Designing a minibinder for an Enterococcus WxL domain

A tryptophan lies beside a proline on the surface of our target, a WxL domain-containing protein from Enterococcus. Next to this small hydrophobic patch runs the open edge of a strand, and farther along sits a loop of charged residues. Here we rank variants of a 63-residue minibinder aimed at this site. All structures and effects on binding come from computer prediction, not from experiments.

The target sequence: MKKTILLSSTLLLTALLSAGVKEAEAETTEPFNTKATFNFGTEDPENTDPNDPVDKDKPVGPETGQKGLLTIDAVSDFNFKSAKITGGETKTTAEVPDGKTVGIQVTDKRGTGAGWNVQAKVDEFKDTKEATKILKGATIKVPAGTFKTTVNGDTTNPPKAANAEGTLIGKSATPILRAEKDQGKGSWVNDWADQVELTIPGGNLLGNYQATVTWTLINTPTGNN

The starting binder: DEEIIIENLGPPPDDADYYTVRVRIRRPNDDGDLMVYIRDFRVPKDDDDEEFLREKEEVRNSL

Predicted complex (target, then binder):
Amino acid sequence: MKKTILLSSTLLLTALLSAGVKEAEAETTEPFNTKATFNFGTEDPENTDPNDPVDKDKPVGPETGQKGLLTIDAVSDFNFKSAKITGGETKTTAEVPDGKTVGIQVTDKRGTGAGWNVQAKVDEFKDTKEATKILKGATIKVPAGTFKTTVNGDTTNPPKAANAEGTLIGKSATPILRAEKDQGKGSWVNDWADQVELTIPGGNLLGNYQATVTWTLINTPTGNN
Amino acid sequence: DEEIIIENLGPPPDDADYYTVRVRIRRPNDDGDLMVYIRDFRVPKDDDDEEFLREKEEVRNSL
């Protein structure tokens, strides 16, 4: 079932009721048309500044410092909450730092509407003291999340999560976000909140583990680089 | 003022048991800047209006 709720109000007043003077009928001359012209261009791709956070109250960090017309402006580290070994599967979520968004910001100012996609991959979680000790079978799930933009953006054409139930990322690059043609123009945040989840099968060893997540932005909705 | 737009995007082509509901909310953040928040939900077809309205309220309160 489709439901669209719009709130608006309009008030119109007309003042053509004055009495006492025989109003001359308003007459118009033949309308005359002139032209107005304007051209949009792009910034110079080699001389762009990094884009500001969409949400300055709760920015995504860290910032990448990327320049250009299509950029990942910021993308978060995942600091998973510690857990105790129980002999079975462990699930934990990434912490959300105060005053921050855990997510990713992408800006598309190419002016083409060509779309884009973001892919992620993660290497093995390795113990920081013993690099051959790995967190076997661990997976990260990135939720579909919430999209944020400013009121002055293209608010009706958001990008979308590549998978409505969230995306498991592994060693192969996997799409997490997709902007189809005419979607995802301007600056967009995908906010994952506290729902980035690490799942660890039983049988792993005590340790402090780290992995590297690699994020790649591709200039088409479905292409690879 | 806060403005809420809710749209049923219909079922995906290969999943006849669900439809997608998009909630778009325009409201200020804590600094007073106007923001737009958009979240899609999958809704089972046999569970329309009551669950939909509850999820809308939860999204509004979480944003």
């Amino acid at each position: 079932m489709k439901k669209t709720i719009l709130l608006s109000s309009t008030l119109l007043l007309t003042a053509l009721l004055s009495a006492g003077v025989k109003e001359a009928e308003a007459e118009t001359t033949e309308p005359f048309n002139t032209k107005a012209t304007f051209n949009f261009g792009t910034e110079d791709p080699e001389n762009t500044d990094p884009n500001d956070p969409v949400d300055k109250d709760k920015p995504v960090g860290p910032e990448t410092g990327q320049k250009g017309l299509l950029t990942i402006d910021a993308v978060s580290d995942f600091n998973f909450k510690s857990a105790k070994i129980t002999g079975g599967e462990t699930k934990t979520t990434a912490e959300v730092p105060d005053g921050k968004t855990v997510g990713i910001q992408v800006t598309d100012k190419r002016g083409t509407g060509a779309g884009w996609n973001v892919q992620a991959k993660v290497d093995e979680f390795k113990d920081t003291k013993e690099a051959t000790k790995i967190l076997k079978g661990a997976t990260i799930k990135v939720p579909a999340g919430t999209f944020k933009t400013t009121v002055n953006g293209d608010t009706t054409n958001p990008p979308k999560a590549a998978n409505a139930e969230g995306t498991l990322i592994g060693k192969s690059a996997t799409p997490i976000l997709r902007a189809e043609k005419d979607q995802g123009k301007g600056s967009w945040v995908n906010d994952w909140a506290d729902q980035v989840e690490l799942t660890i099968p039983g049988g792993n060893l005590l340790g402090n583990y780290q992995a590297t997540v690699t994020w790649t932005l591709i200039n088409t909705p479905t292409g690879n680089n | 003022d806060e403005e809420i737009i809710i749209e049923n995007l219909g079922p995906p082509p290969d999943d006849a048991d669900y439809y997608t509901v998009r909630v778009r909310i325009r409201r200020p953040n804590d600094d007073g800047d106007l923001m737009v928040y958009i979240r899609d939900f999958r809704v089972p077809k046999d569970d329309d209006d009551e669950e939909f309205l509850r999820e809308k309220e939860e999204v509004r309160n979480s944003l």

In the starting model, the binder's third strand pairs with the target's edge: binder L34, V36 and I38 make backbone hydrogen bonds with target V151, T149 and F147, respectively. Binder I38 also rests on the patch formed by target W188 and P158, while the turn leading into the third strand faces the target's charged loop. Each variant makes one substitution in the incumbent, the best design so far.

Variant 1. We begin with L to N at position 34, where the leucine pairs with the backbone of target V151 and leans against that residue. Introduced into the binder, the substitution lowers predicted affinity. The model finds no reliable placement for this variant. Asparagine is a poor strand former, so it may unsettle the backbone pairing.

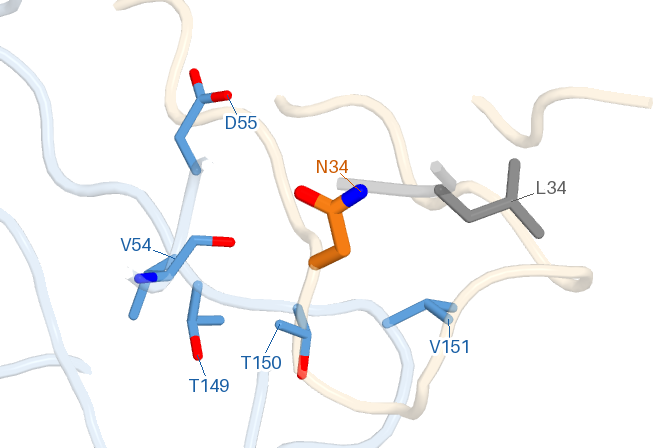
L to N at position 34, overlaid on the earlier design's pose, with the old side chain gray, the new one orange and target V54, D55, T149, T150 and V151 blue. Only one of the repeated predictions is pictured each time, with dashes for its possible hydrogen bonds; the text follows the consensus of the predictions, so the two can differ.

Variant 2. Farther along the strand comes I to N at position 38, whose isoleucine pairs with target F147 and covers P158 and W188. With this substitution, the binder is predicted to hold the target less firmly. No dependable pose emerges. A small polar amide is probably a poor partner for those two rings, as well as a poor fit for a strand.

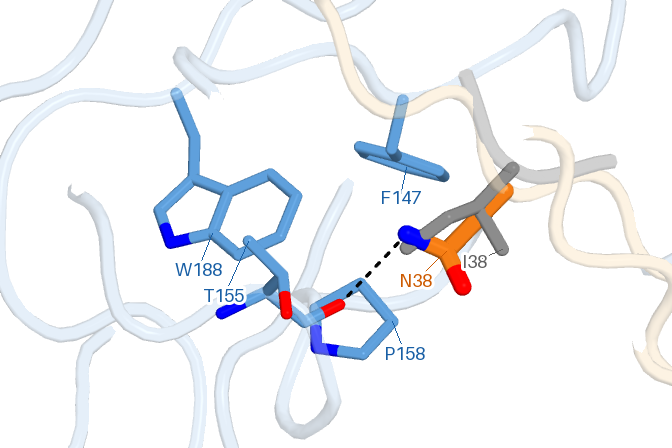
I to N at position 38, with target F147, T155, P158 and W188.

Variant 3. I to L at position 38 replaces the side chain on target P158 and W188 with its isomer. When binding is modelled, the substitution hurts, and the binder's placement becomes uncertain. Hydrophobicity alone seems insufficient here. Isoleucine branches right next to the backbone, which favors a strand, whereas leucine branches one carbon farther out.

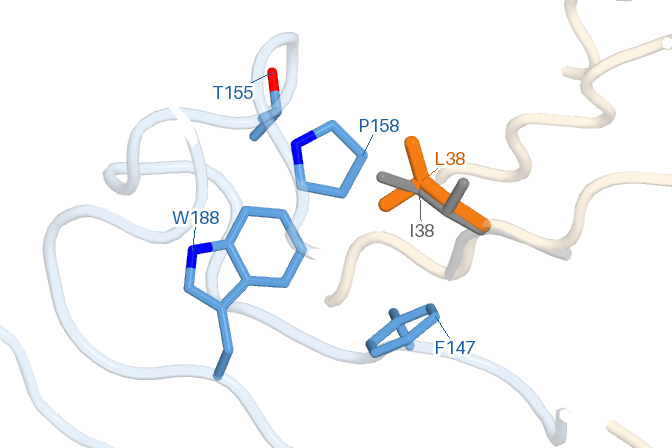
I to L at position 38, with target F147, T155, P158 and W188.

Variant 4. Next is R to L at position 39, a third-strand arginine that only grazes target G145 and T146. With leucine in place, predicted engagement is far worse than for the incumbent. The complex has no trustworthy pose, and the arginine's faint contacts do not explain so large a loss.

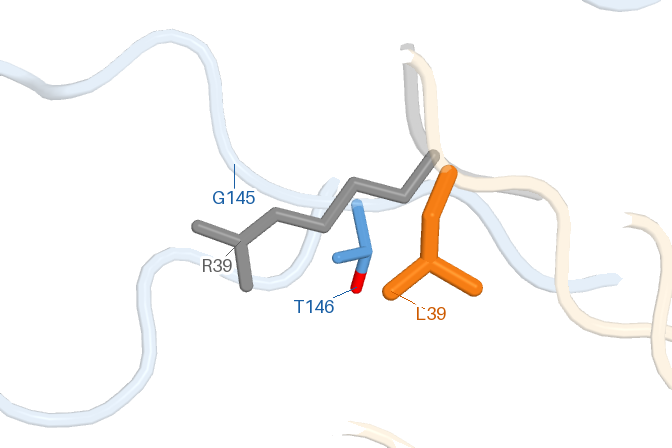
R to L at position 39, with target G145 and T146.

Variant 5. E to T at position 3 alters the binder's first strand, where the glutamate has no lasting contact with the target. The substitution gives a computed affinity that is essentially conserved. Threonine makes no steady contact either, which probably accounts for the result. Elsewhere, binder Y37 settles against target T146, but the starting design remains the incumbent.

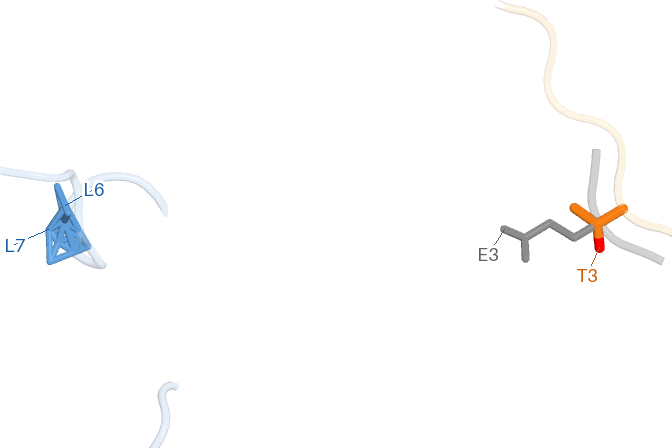
E to T at position 3, with target L6 and L7.

Variant 6. I to M at position 38 puts a flexible, unbranched chain where isoleucine meets target P158 and W188. With methionine, the binder is expected to grip the target less firmly. The model cannot place it with confidence. Methionine is nonpolar, but it may lack the stiffness and strand preference that keep this segment aligned.

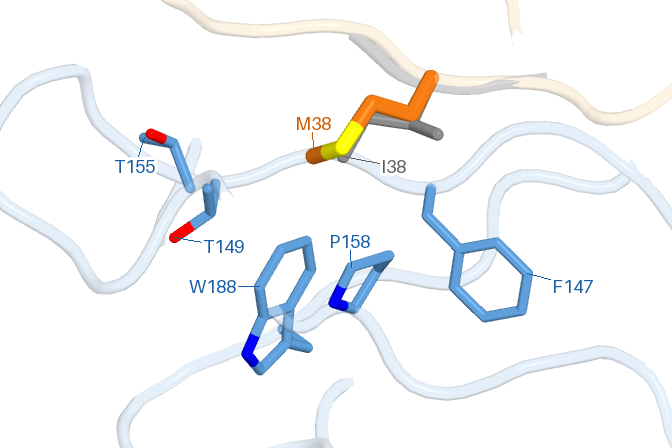
I to M at position 38, with target F147, T149, T155, P158 and W188.

Variant 7. N to R at position 29 changes the end of the second strand, where asparagine hydrogen-bonds to target D55 and touches D57. In the prediction, the substitution hurts binding and leaves no well-defined pose. A positive charge might seem a natural match for two aspartates, but arginine is probably too long to reproduce the short amide's hydrogen bond.

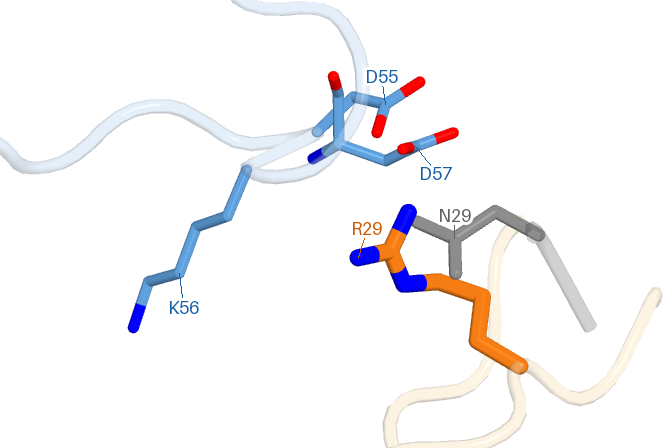
N to R at position 29, overlaid on the earlier design's pose, with target D55, K56 and D57.

Variant 8. In the adjoining binder loop, D to R at position 31 replaces an aspartate that presses against target D57, acid against acid. With arginine in place, the target is predicted to be engaged better than by the incumbent. The new side chain lies against target K56 and D57, while binder M35 gains contact with target K148 and binder Y37 with target T146. Relief of charge repulsion is a likely cause. This variant becomes the incumbent, and R31 is carried forward.

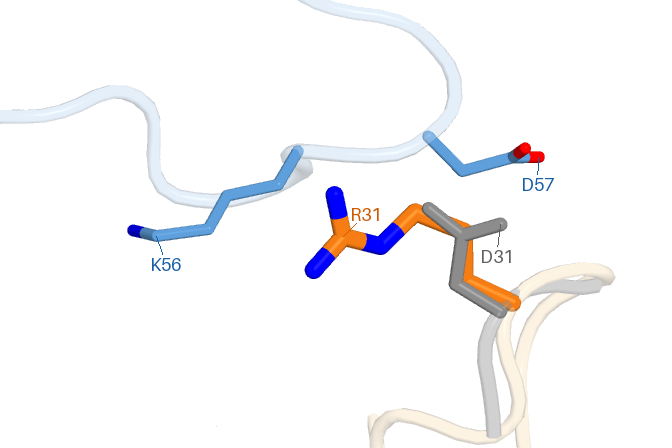
D to R at position 31, with target K56 and D57.

Variant 9. L to E at position 34 puts an acid where leucine lies against target V151. Introduced into the incumbent, it leaves predicted affinity about the same. Glutamate keeps both the backbone hydrogen bond and the packing with V151. It may sit in this strand more comfortably than asparagine, although asparagine was tried without R31, so the comparison is imperfect.

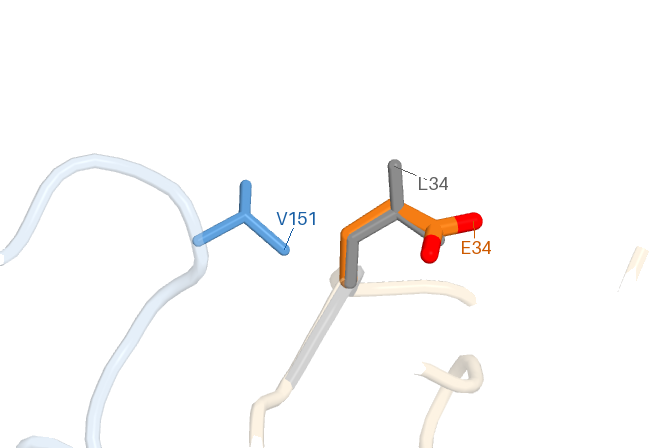
L to E at position 34, with target V151.

Variant 10. R to L at position 31 removes the positive charge from the residue touching target K56 and D57. With leucine, the modelled binder holds the target about as firmly. Leucine meets the same two residues, though binder M35 loses touch with target K148. This suggests that the earlier gain owes more to removing the aspartate, or to packing on the loop, than to adding a positive charge. The incumbent keeps R31.

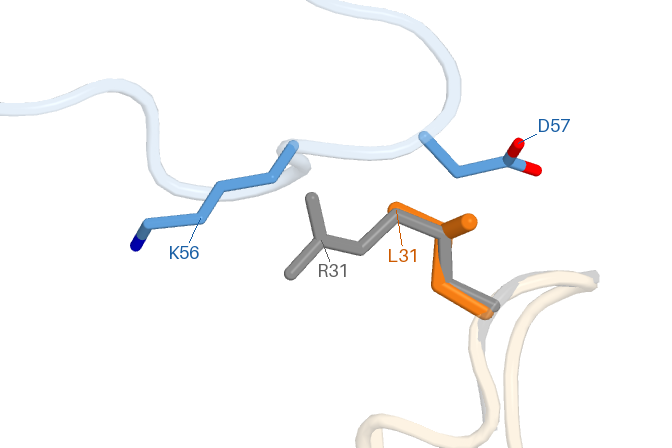
R to L at position 31, with target K56 and D57.

Variant 11. L to K at position 34 exchanges the leucine beside target V151 for a basic residue. By the model's estimate, this neither helps nor hurts binding. Lysine preserves the hydrogen bond and packing with V151, while binder M35 slips off target K148. Since either charge is tolerated, the position probably contributes mainly through its backbone.

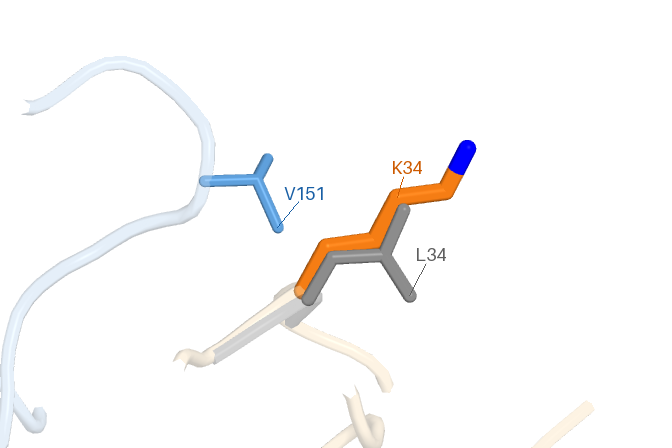
L to K at position 34, with target V151.

Variant 12. D to R at position 30 reverses the charge of a loop aspartate that sits close to target D57. With arginine in place, computed engagement roughly matches the incumbent's. The arginine touches D57 and forms a salt bridge with it, but also comes near the positive target K58. Contacts are lost between binder M35 and target K148, and between binder V36 and target V151. The gains and costs may simply cancel.

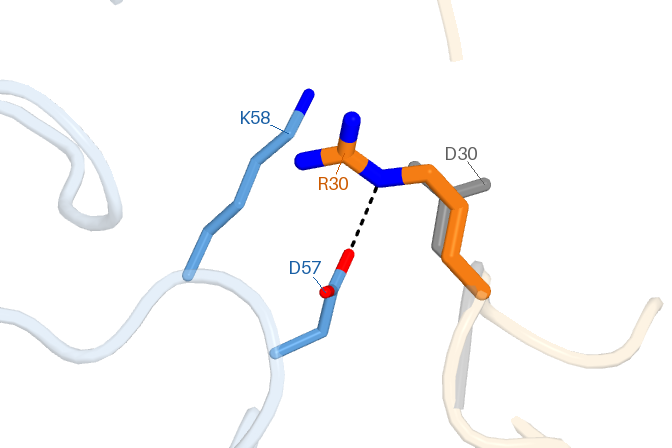
D to R at position 30, with target D57 and K58.

Variant 13. R to N at position 42 shortens a third-strand residue that rests on target A164 and forms a salt bridge with E165. The resulting affinity is predicted to be largely conserved. Asparagine only brushes E165, the pose shifts, and binder M35 and V36 lose their respective contacts with target K148 and V151. The salt bridge appears dispensable, as charge pairs exposed to water often are.

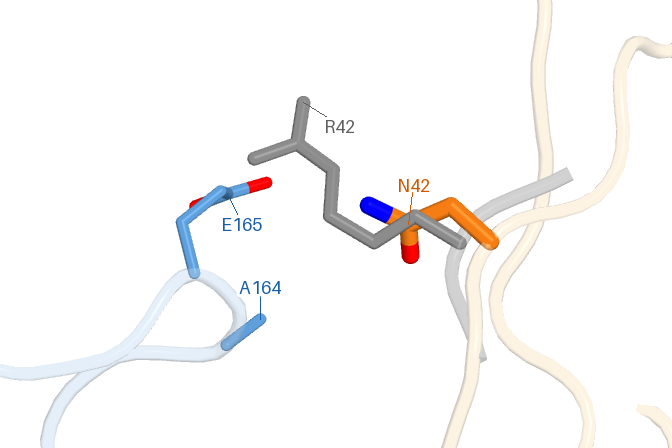
R to N at position 42, with target A164 and E165.

Variant 14. I to Y at position 38 brings an aromatic ring to the spot where isoleucine covers target P158 and W188. With tyrosine, the binder is predicted to hold on about as firmly. It retains those contacts and the pairing with target F147, and adds a hydrogen bond to the backbone of target T155. Binder M35 also reaches target T149 and T150. Tyrosine shares isoleucine's strong preference for strands, which may set it apart from asparagine, leucine and methionine, though those were tried without R31. The incumbent keeps I38.

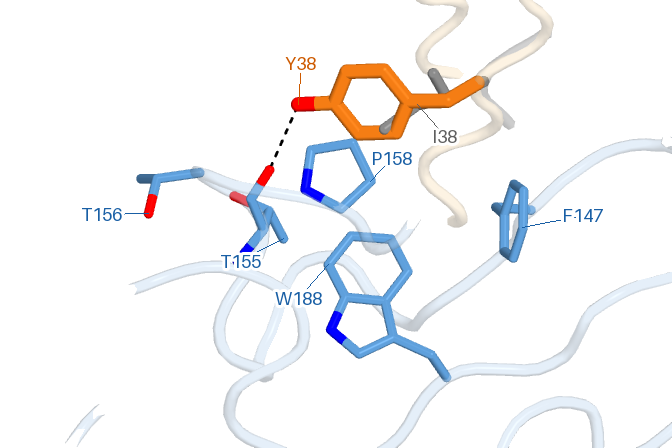
I to Y at position 38, with target F147, T155, T156, P158 and W188.

Variant 15. D to Y at position 30 swaps the acid near target D57 for a large neutral ring. When evaluated in the model, the substitution hurts binding. Tyrosine lies against D57, and binder M35 parts from target K148, but that contact also disappears in harmless variants. The contacts offer no clear explanation, though a bulky ring may suit this turn poorly.

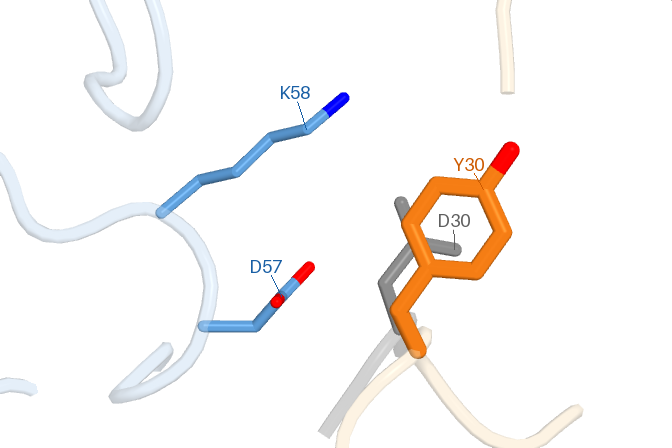
D to Y at position 30, with target D57 and K58.

Variant 16. R to I at position 42 puts a hydrophobic residue in place of the arginine that meets target A164 and E165. With isoleucine there, the target is expected to be engaged about as well as by the incumbent. Contact with A164 survives, while the salt bridge goes, as does the contact between binder M35 and target K148. Again, the charge pair seems to contribute little.

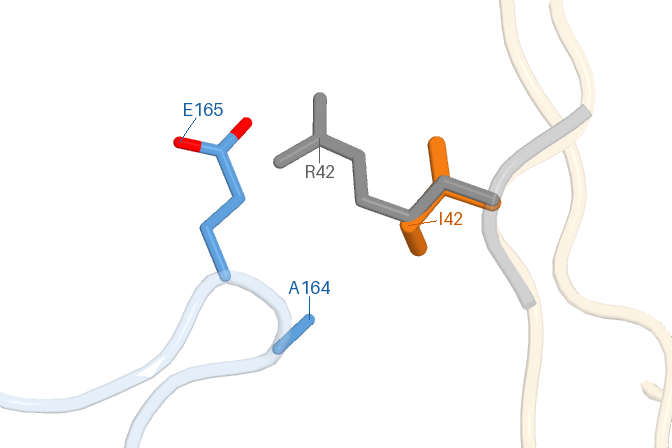
R to I at position 42, with target A164 and E165.

Variant 17. N to D at position 29 turns the amide that hydrogen-bonds to target D55 into an acid of similar shape. Introduced into the binder, it compromises predicted affinity. Aspartate still touches target D57, but the hydrogen bond is gone and its charge now faces both D55 and D57. Elsewhere, binder R42 gains packing with target E165, and binder M35 leaves target K148. Taken with the arginine result, this suggests that the position needs a compact hydrogen-bond donor.

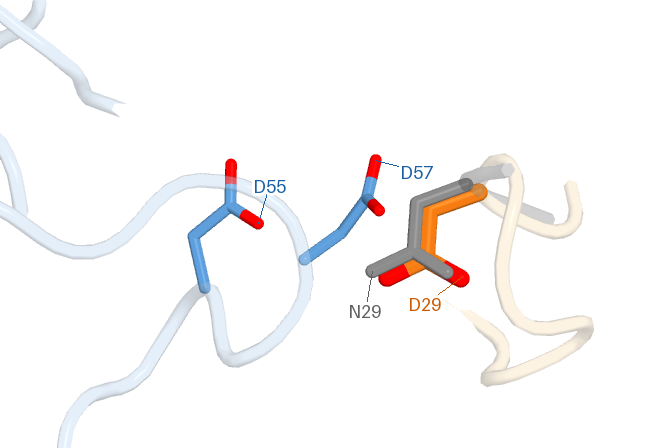
N to D at position 29, with target D55 and D57.

Variant 18. V to W at position 59 enlarges a residue in the binder's helix that has no consistent contact with the target. With tryptophan, the binder is predicted to hold the target far more firmly. The new residue lies against target T146 and hydrogen-bonds to it, although binder M35 loses contact with target K148. The large indole probably spans a gap that valine cannot, offering both a flat surface and an NH donor. This variant becomes the incumbent.

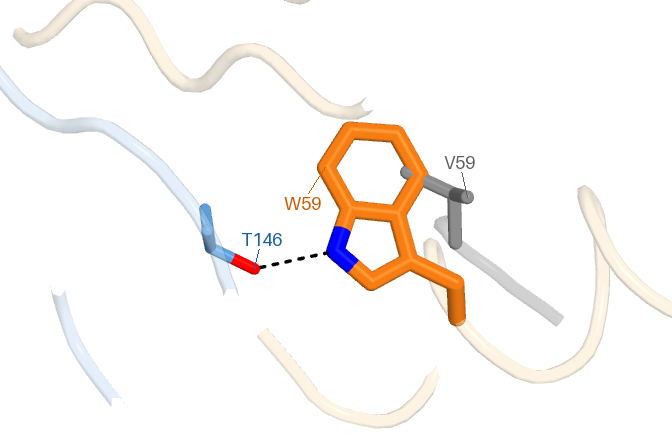
V to W at position 59, with target T146.

The best design overall combines D to R at position 31 with V to W at position 59. Its predicted binding is far better than that of the start, and its interface is modelled with confidence.

The final sequence: DEEIIIENLGPPPDDADYYTVRVRIRRPNDRGDLMVYIRDFRVPKDDDDEEFLREKEEWRNSL

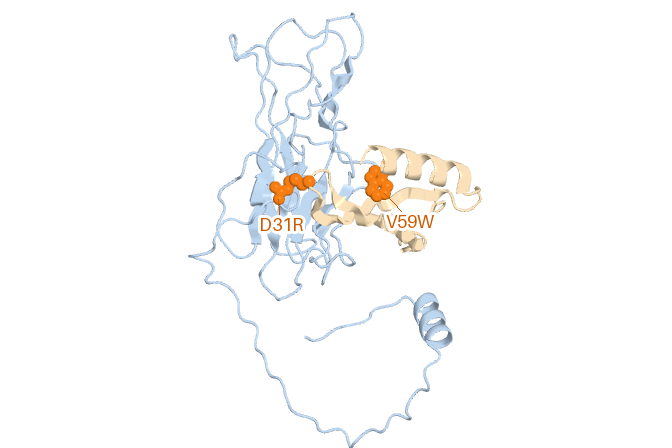
The whole final complex, with the target pale blue, the binder pale orange and the side chains that differ from the start as orange spheres.

What does this target want from a binder? The predictions favor a strand that pairs with target V151, T149 and F147 through binder positions 34, 36 and 38. At position 38 they prefer a substantial, strand-forming side chain over target P158 and W188: isoleucine or tyrosine, rather than asparagine, leucine or methionine. Position 34 accepts leucine, glutamate or lysine but fares worse with asparagine. Position 42 can do without its salt bridge, whereas replacing binder R39 with leucine is very costly despite its sparse contacts.

Facing target D55 and D57, the predictions favor asparagine at binder position 29 and arginine or leucine at position 31. They argue against aspartate at either position, arginine at 29 and tyrosine at 30. Finally, they strongly favor tryptophan at position 59, where a large ring that can also hydrogen-bond brings the binder's helix into contact with target T146.